The target is an HTH cro/C1-type domain-containing protein from Fastidiosibacteraceae.

Target sequence: MRMNINAYSHLKEMLGERLTLAMAVRSIRETDNISQGDMAKQLNVTQAYLSDIENRRKMISPKKAAEIADILGQSQKQFIRLAIQDLLDRDGLHYDVDLHDVA

Starting minibinder sequence: DGLFKRIKETLEKNPDKAERKKIFEKIEKKLKEFGVTIEMLDEAIDNGDRKFLLKVFSKLVEAFSDDPETKDQVLKYLIAVMLVLDS

In silico complex, binder last:
Amino acid sequence: MRMNINAYSHLKEMLGERLTLAMAVRSIRETDNISQGDMAKQLNVTQAYLSDIENRRKMISPKKAAEIADILGQSQKQFIRLAIQDLLDRDGLHYDVDLHDVA
Amino acid sequence: DGLFKRIKETLEKNPDKAERKKIFEKIEKKLKEFGVTIEMLDEAIDNGDRKFLLKVFSKLVEAFSDDPETKDQVLKYLIAVMLVLDS
């Protein structure tokens, strides 16, 4: 089934803002009841690095987003999309990012 | 085991998560008032029933509009559910 930006627009309405990569990582961690320190170990990063991601002090490259998605058992495509969307949003560029697999 | 079954079991096994357990219990009680069990949520996740899941979570967010801590956790669960559906 194709996932697209419309599936997340209802979520945006409920959140009052666009879903960010920081929110996604923190929500997975807190849903699984995992400490920041333990998740940092799982991701092979320092706890300070994970804190910076979750608190939006650090932007994540698409490559790093894909690596985090793999470790967390999440879609690379969706994590890459969020990382790129976060960059556009930071710069005030009002576009919706959508990714499609390249055959 | 479904996602919400695992969450419930994890909270029952970890006494240092007592505050998170209280929040989960509030959510489960409100779900029961809607006629929704965690088994129904897990079934909807397995079936990819986004419409049902969004409807239920919208009702939860509204129900906890005056309880920010519980509302925040409801939204985190919703985010996690949406990401699982995309996996």

All structures and binding effects described here are computed predictions, not laboratory measurements.

## Leu3 to Ile

After the binder's Leu3 is replaced by Ile, predicted affinity is about the same. Either isomer only grazes target Thr31 from helix 1. Binder Arg20 gains a salt bridge to target Glu30 but also nears the like charge of target Arg29. The starting sequence remains the working design.

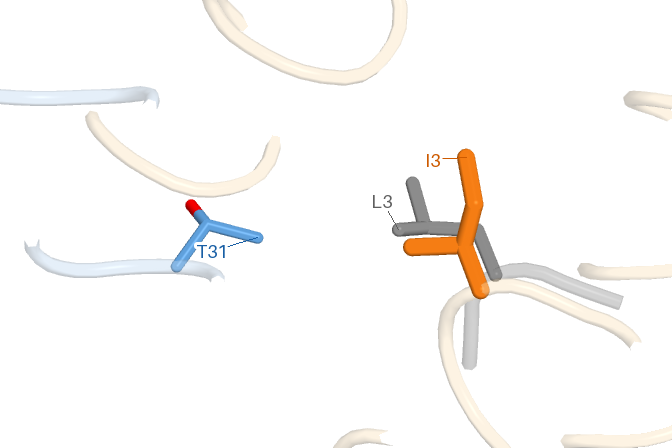
Leu3 to Ile beside target Thr31, with the old side chain gray, the new one orange and the target blue. Dashes in these pictures mark polar contacts in a single prediction; the text follows the consensus of the predictions, so the two can differ.

## Leu54 to Asn

Modelled binding deteriorates with Leu54 to Asn. Both side chains lie against target His10 from helix 4, so the cost may come from exchanging a hydrophobic surface for an amide that prefers water.

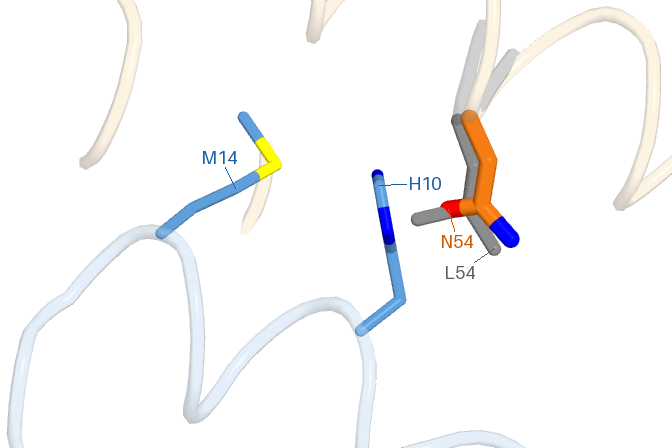
Leu54 to Asn, with target His10 and Met14.

## Leu75 to Ala

Checked in silico, Leu75 to Ala looks like a large downgrade. From helix 5, leucine reaches target Met14 and Leu15, while alanine reaches only Leu15 and probably buries less nonpolar surface. Binder Leu11 also leaves target Asn33, and binder Lys76 loses its backbone hydrogen bond to target Thr31.

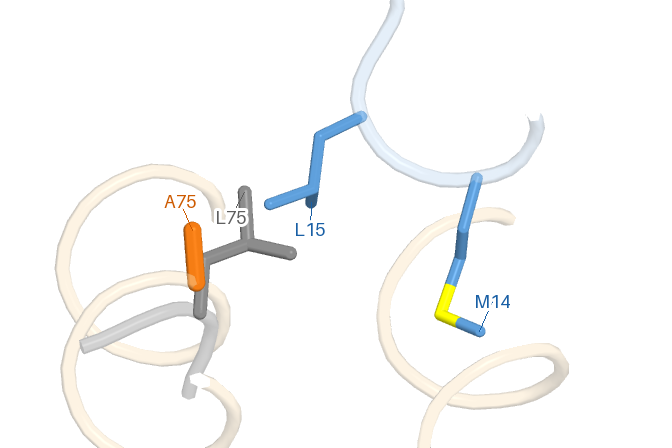
Leu75 to Ala, with target Met14 and Leu15.

## Leu54 to Thr

The Leu54 to Thr mutant is predicted to underperform the working design. Contact with target His10 persists, as it does with asparagine. Together, these smaller, more polar replacements suggest that leucine's hydrophobic bulk matters.

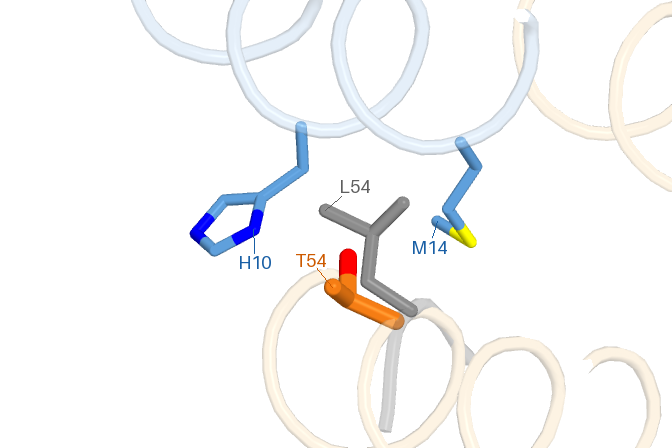
Leu54 to Thr, with target His10 and Met14.

## Gln73 to Leu

After Gln73 to Leu, computed affinity is essentially unchanged. This helix 5 glutamine only brushes target Glu30 and Thr31, and leucine makes no lasting contact. Binder Arg20 gains a salt bridge to Glu30, while binder Lys76 loses its backbone hydrogen bond to Thr31.

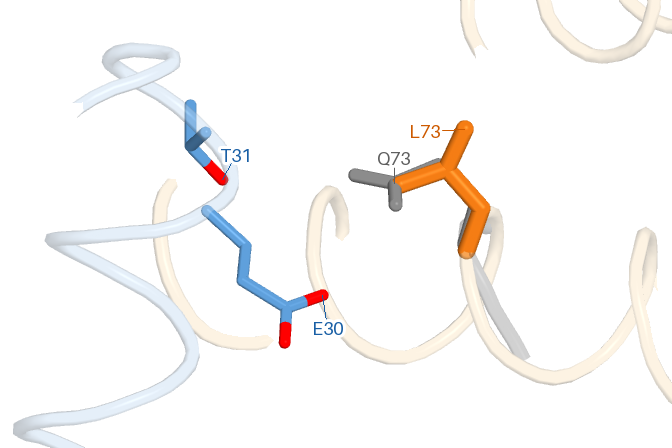
Gln73 to Leu, with target Glu30 and Thr31.

## Phe57 to Arg, Asp86 to Met

Predicted binding deteriorates sharply with Phe57 to Arg and Asp86 to Met, and no reliable bound arrangement emerges. In the working design, Phe57 on helix 4 grazes target Met14, while Asp86 on helix 5 touches target Met3 and Gln78 and hydrogen-bonds to target Tyr8. Either replacement could be responsible.

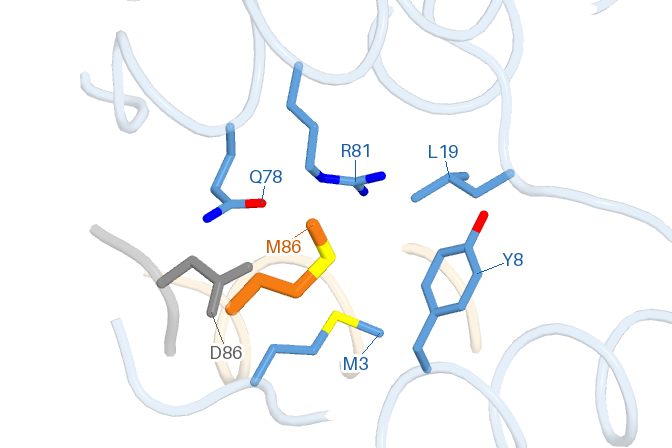
Asp86 to Met, with target Met3, Tyr8 and Gln78.

## Phe57 to Tyr, Leu78 to His

In silico, Phe57 to Tyr with Leu78 to His looks like a severe setback, leaving the binder's placement uncertain. Leu78 normally rests against target Leu11 and Met14. Both replacements bring polar groups near this hydrophobic patch, a plausible penalty that cannot be divided between them.

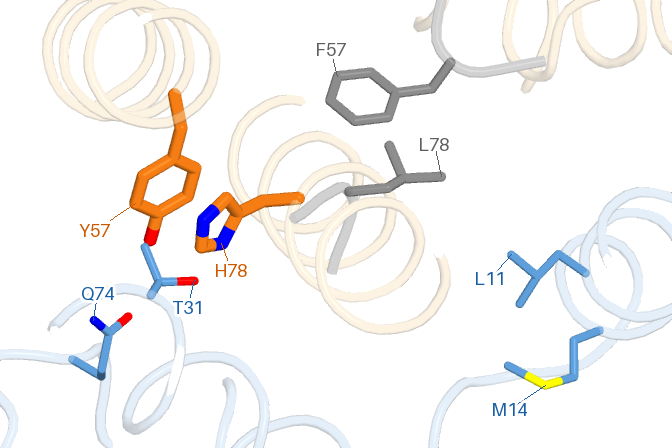
Leu78 to His and Phe57 to Tyr, with target Leu11 and Met14.

## Ala80 to Val

The Ala80 to Val mutant outperforms the working design in the predictions. Alanine touches only target Thr31, whereas valine also reaches target Ser27 and Ile28 from helix 5. Its added methyl groups appear to fill spare room, outweighing the lost backbone hydrogen bond from binder Lys76 to Thr31. This mutant becomes the working design.

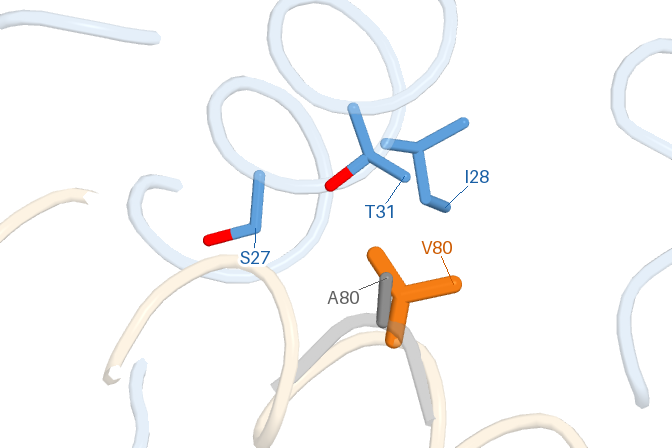
Ala80 to Val, with target Ser27, Ile28 and Thr31.

## Arg20 to Glu

After Arg20 to Glu, expected affinity is lower. Arginine reaches from helix 2 to hydrogen-bond with the backbone of target Glu30; glutamate merely skims target Asn33. A carboxylate cannot donate that bond and may also be repelled by Glu30.

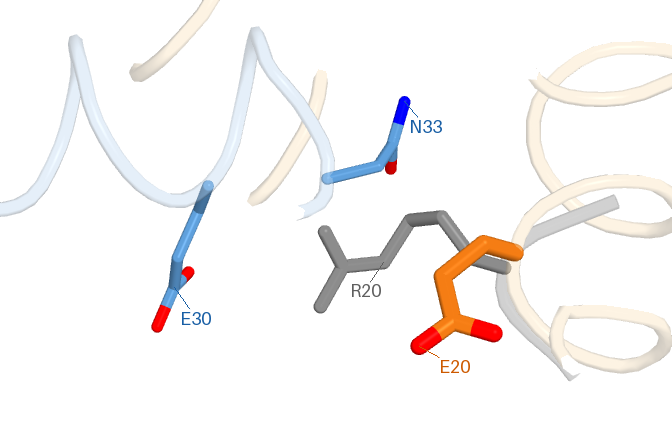
Arg20 to Glu, with target Glu30 and Asn33.

## Leu83 to Gln

Computed binding deteriorates greatly with Leu83 to Gln, and the complex is no longer well defined. On helix 5, leucine nestles against target Ala24 and Ile28. These nonpolar side chains offer an amide no hydrogen bonds, which probably makes glutamine costly to bury.

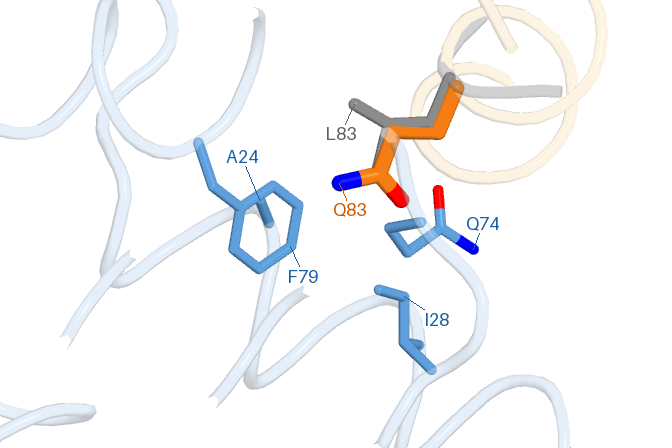
Leu83 to Gln, overlaid on the working design's pose, with target Ala24 and Ile28.

## Arg6 to Lys, Ile79 to Met

When modelled, Arg6 to Lys with Ile79 to Met looks like a major downgrade, with no dependable binding geometry. Beforehand, Arg6 forms a salt bridge with target Asp32, and Ile79 sits among target Leu11, Leu15, Leu19 and Ser27. Charge and hydrophobicity are conserved, so shape or reach probably matters at one or both positions.

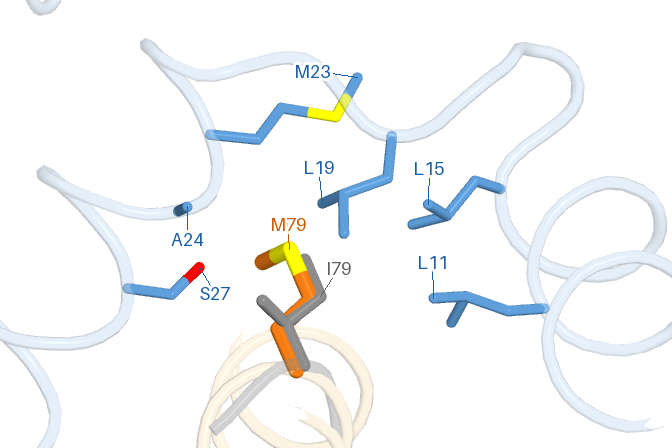
Ile79 to Met, overlaid on the working design's pose, with target Leu11, Leu15, Leu19 and Ser27.

## Arg20 to Phe, Leu83 to Gln

Combining Arg20 to Phe with Leu83 to Gln is predicted to leave the mutant far behind the working design. Its position on the target is unresolved. Phenylalanine cannot supply the hydrogen bond to target Glu30, but Gln83 alone causes a large loss, so any further harm is hidden.

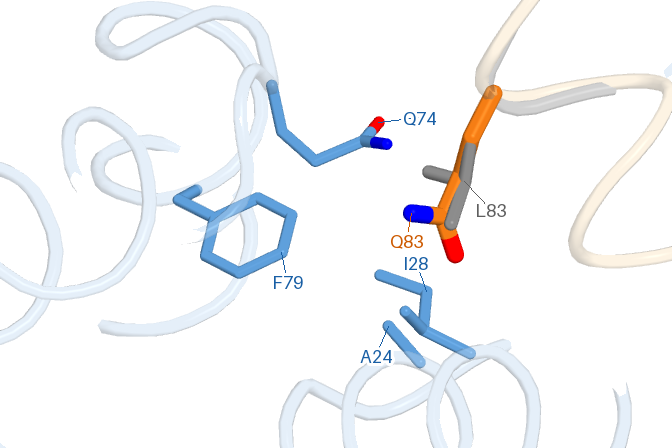
Leu83 to Gln in the double mutant, overlaid on the working design's pose, with target Ala24 and Ile28.

## Arg20 to Gln, Leu75 to Ala

After Arg20 to Gln and Leu75 to Ala, predicted affinity is lower. Gln20 loses the bond to the backbone of target Glu30, Ala75 scarcely reaches target Leu15, and binder Ser58 loses its hydrogen bond to target His10. The drop is milder than for Ala75 alone, but Val80 is now present, so the comparison does not isolate Gln20.

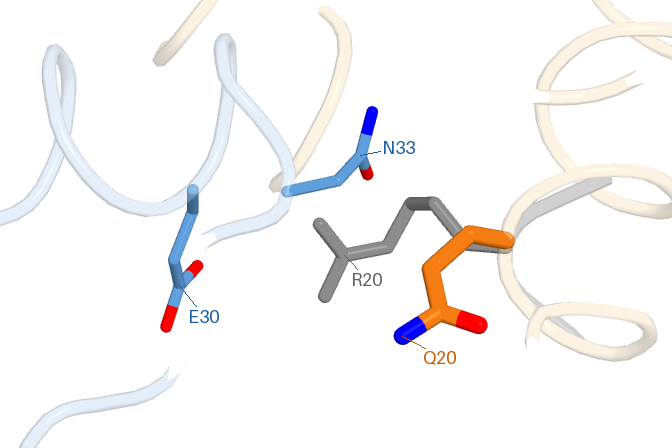
Arg20 to Gln, with target Glu30 and Asn33.

## Gln73 to Tyr

Modelled binding remains comparable with Gln73 to Tyr, although binder Leu11 loses contact with target Asn33. The ring only brushes target Glu30. As with leucine here, the side chain seems too peripheral to matter much.

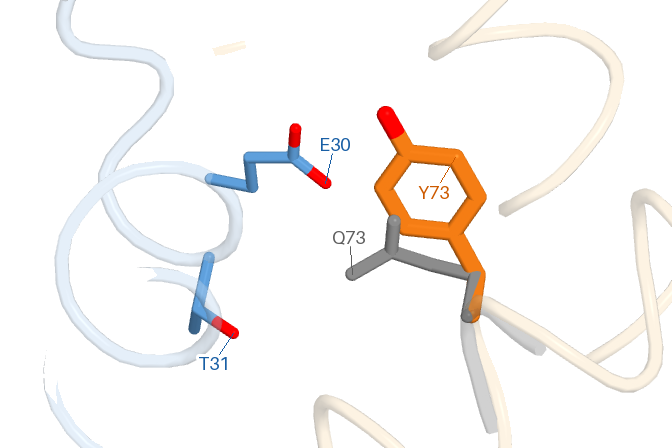
Gln73 to Tyr, with target Glu30 and Thr31.

## Met82 to Lys, Asp86 to Tyr

By computation, Met82 to Lys with Asp86 to Tyr looks like a steep downgrade, yielding no trustworthy complex. In the working design, Met82 contacts target Ala7 and Tyr8, and Asp86 contacts target Tyr8 and Gln78. A buried lysine charge, a crowded tyrosine ring or both could explain the loss.

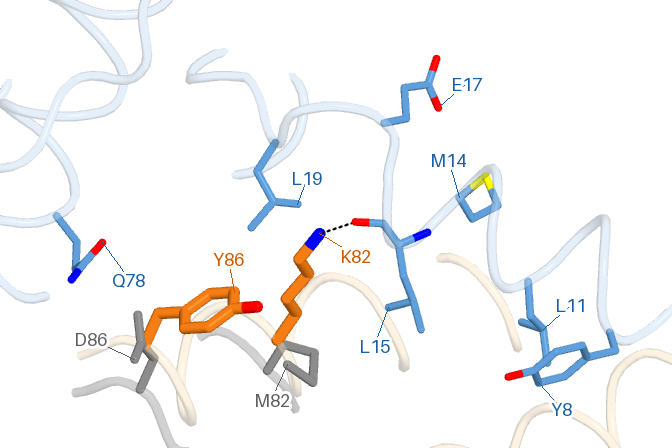
Met82 to Lys and Asp86 to Tyr, with target Tyr8, Leu11 and Gln78.

## Arg20 to Lys, Asp86 to Leu

The mutant carrying Arg20 to Lys and Asp86 to Leu is predicted to outperform the working design. Lysine keeps the hydrogen bond to the backbone of target Glu30. Leucine gives up aspartate's hydrogen bond to target Tyr8, but lies against target Asn4 and Tyr8 and bonds through its own backbone to target Gln78.

Elsewhere, binder Arg50 gains a hydrogen bond to the backbone of target Met3, and binder Ile79 and Met82 reach target Met23 and Leu11, respectively. Binder Leu54, Ser58 and Leu75 lose their respective links to target Ala7, His10 and Met14. Leucine may be easier to bury than aspartate, though neither replacement is tested alone. Both enter the working design.

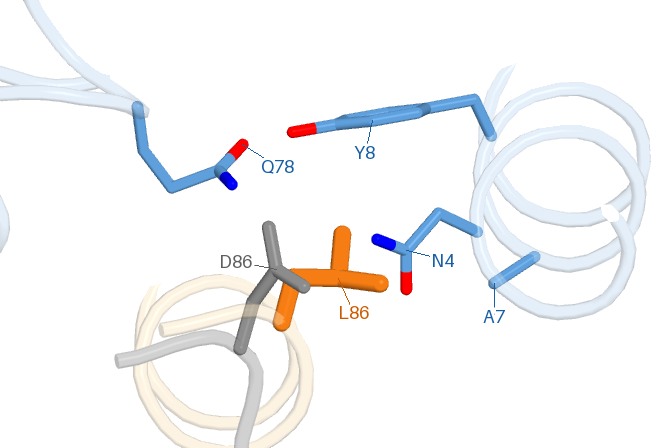
Asp86 to Leu, with target Asn4, Tyr8 and Gln78.

## Phe57 to Ala, Tyr77 to Leu

After Phe57 to Ala and Tyr77 to Leu, computed affinity is lower. Leu77 retains little of tyrosine's contact with target Thr31, and target Asn33 loses a contact with binder Leu11 and a hydrogen bond from binder Lys17. Binder Ala57 and Leu75 do settle against target Met14, and binder Lys20 bonds to Asn33, but these gains apparently cannot offset removing two aromatic rings.

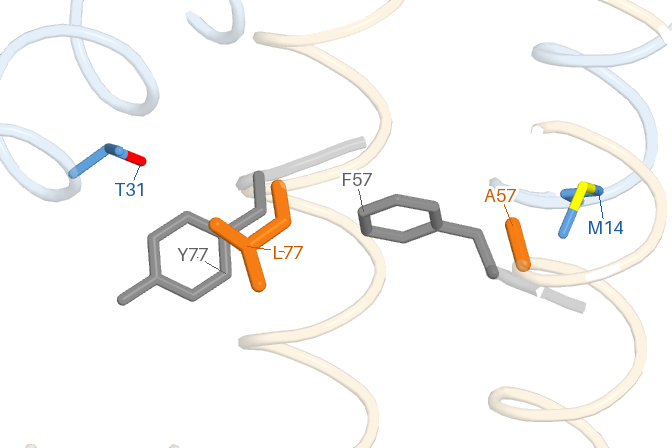
Tyr77 to Leu and Phe57 to Ala, with target Met14 and Thr31.

## Lys17 to Leu, Met82 to Leu

Predicted binding remains comparable with Lys17 to Leu and Met82 to Leu. In its loop, Leu17 still touches target Asn33 but loses the hydrogen bond to its backbone. Binder Leu82 keeps target Leu11 and releases target Ala7, while binder Ile79 trades target Met23 for Leu11. Enough packing seems to survive, but neither replacement is carried forward.

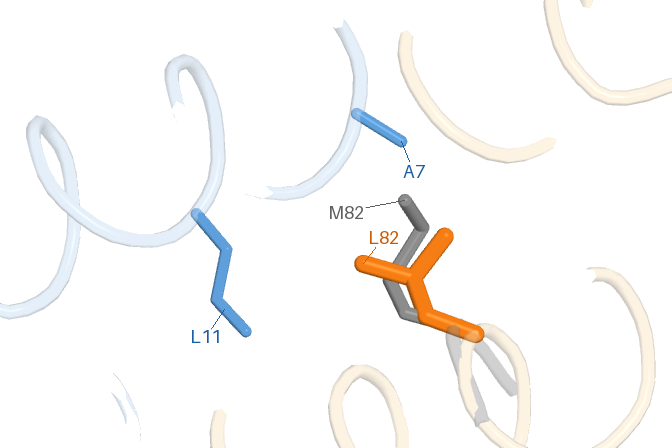
Met82 to Leu, with target Ala7 and Leu11.

## The resulting design

The best design overall carries Arg20 to Lys, Ala80 to Val and Asp86 to Leu. It is predicted to bind far better than the starting design, with a confidently modelled interface.

Final sequence: DGLFKRIKETLEKNPDKAEKKKIFEKIEKKLKEFGVTIEMLDEAIDNGDRKFLLKVFSKLVEAFSDDPETKDQVLKYLIVVMLVLLS

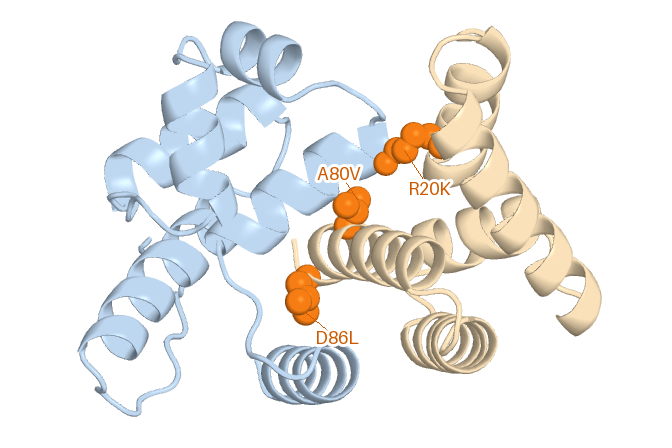
The final complex, with the target pale blue, the binder pale orange and the replaced side chains as orange spheres.

The predictions favor a largely hydrophobic face on binder helix 5. Leu75, Leu78, Ile79 and Met82 cover the patch around target Leu11, Met14, Leu15 and Leu19. The clearest preferences, from single replacements, are for leucine at 75, valine over alanine at 80, leucine at 83 against target Ala24 and Ile28, and, on helix 4, leucine at 54 against target His10. Leucine at 86 is favored at least in combination with Lys20.

Around this face, the favored designs keep a long, positively charged hydrogen-bond donor at 20, Lys76 paired with target Glu30, and Tyr77 against target Thr31. Binder positions 3 and 73 tolerate the replacements tried. The predictions argue against shrinking the contacting leucines, introducing polar or charged groups into the hydrophobic face, or placing an acid at position 20.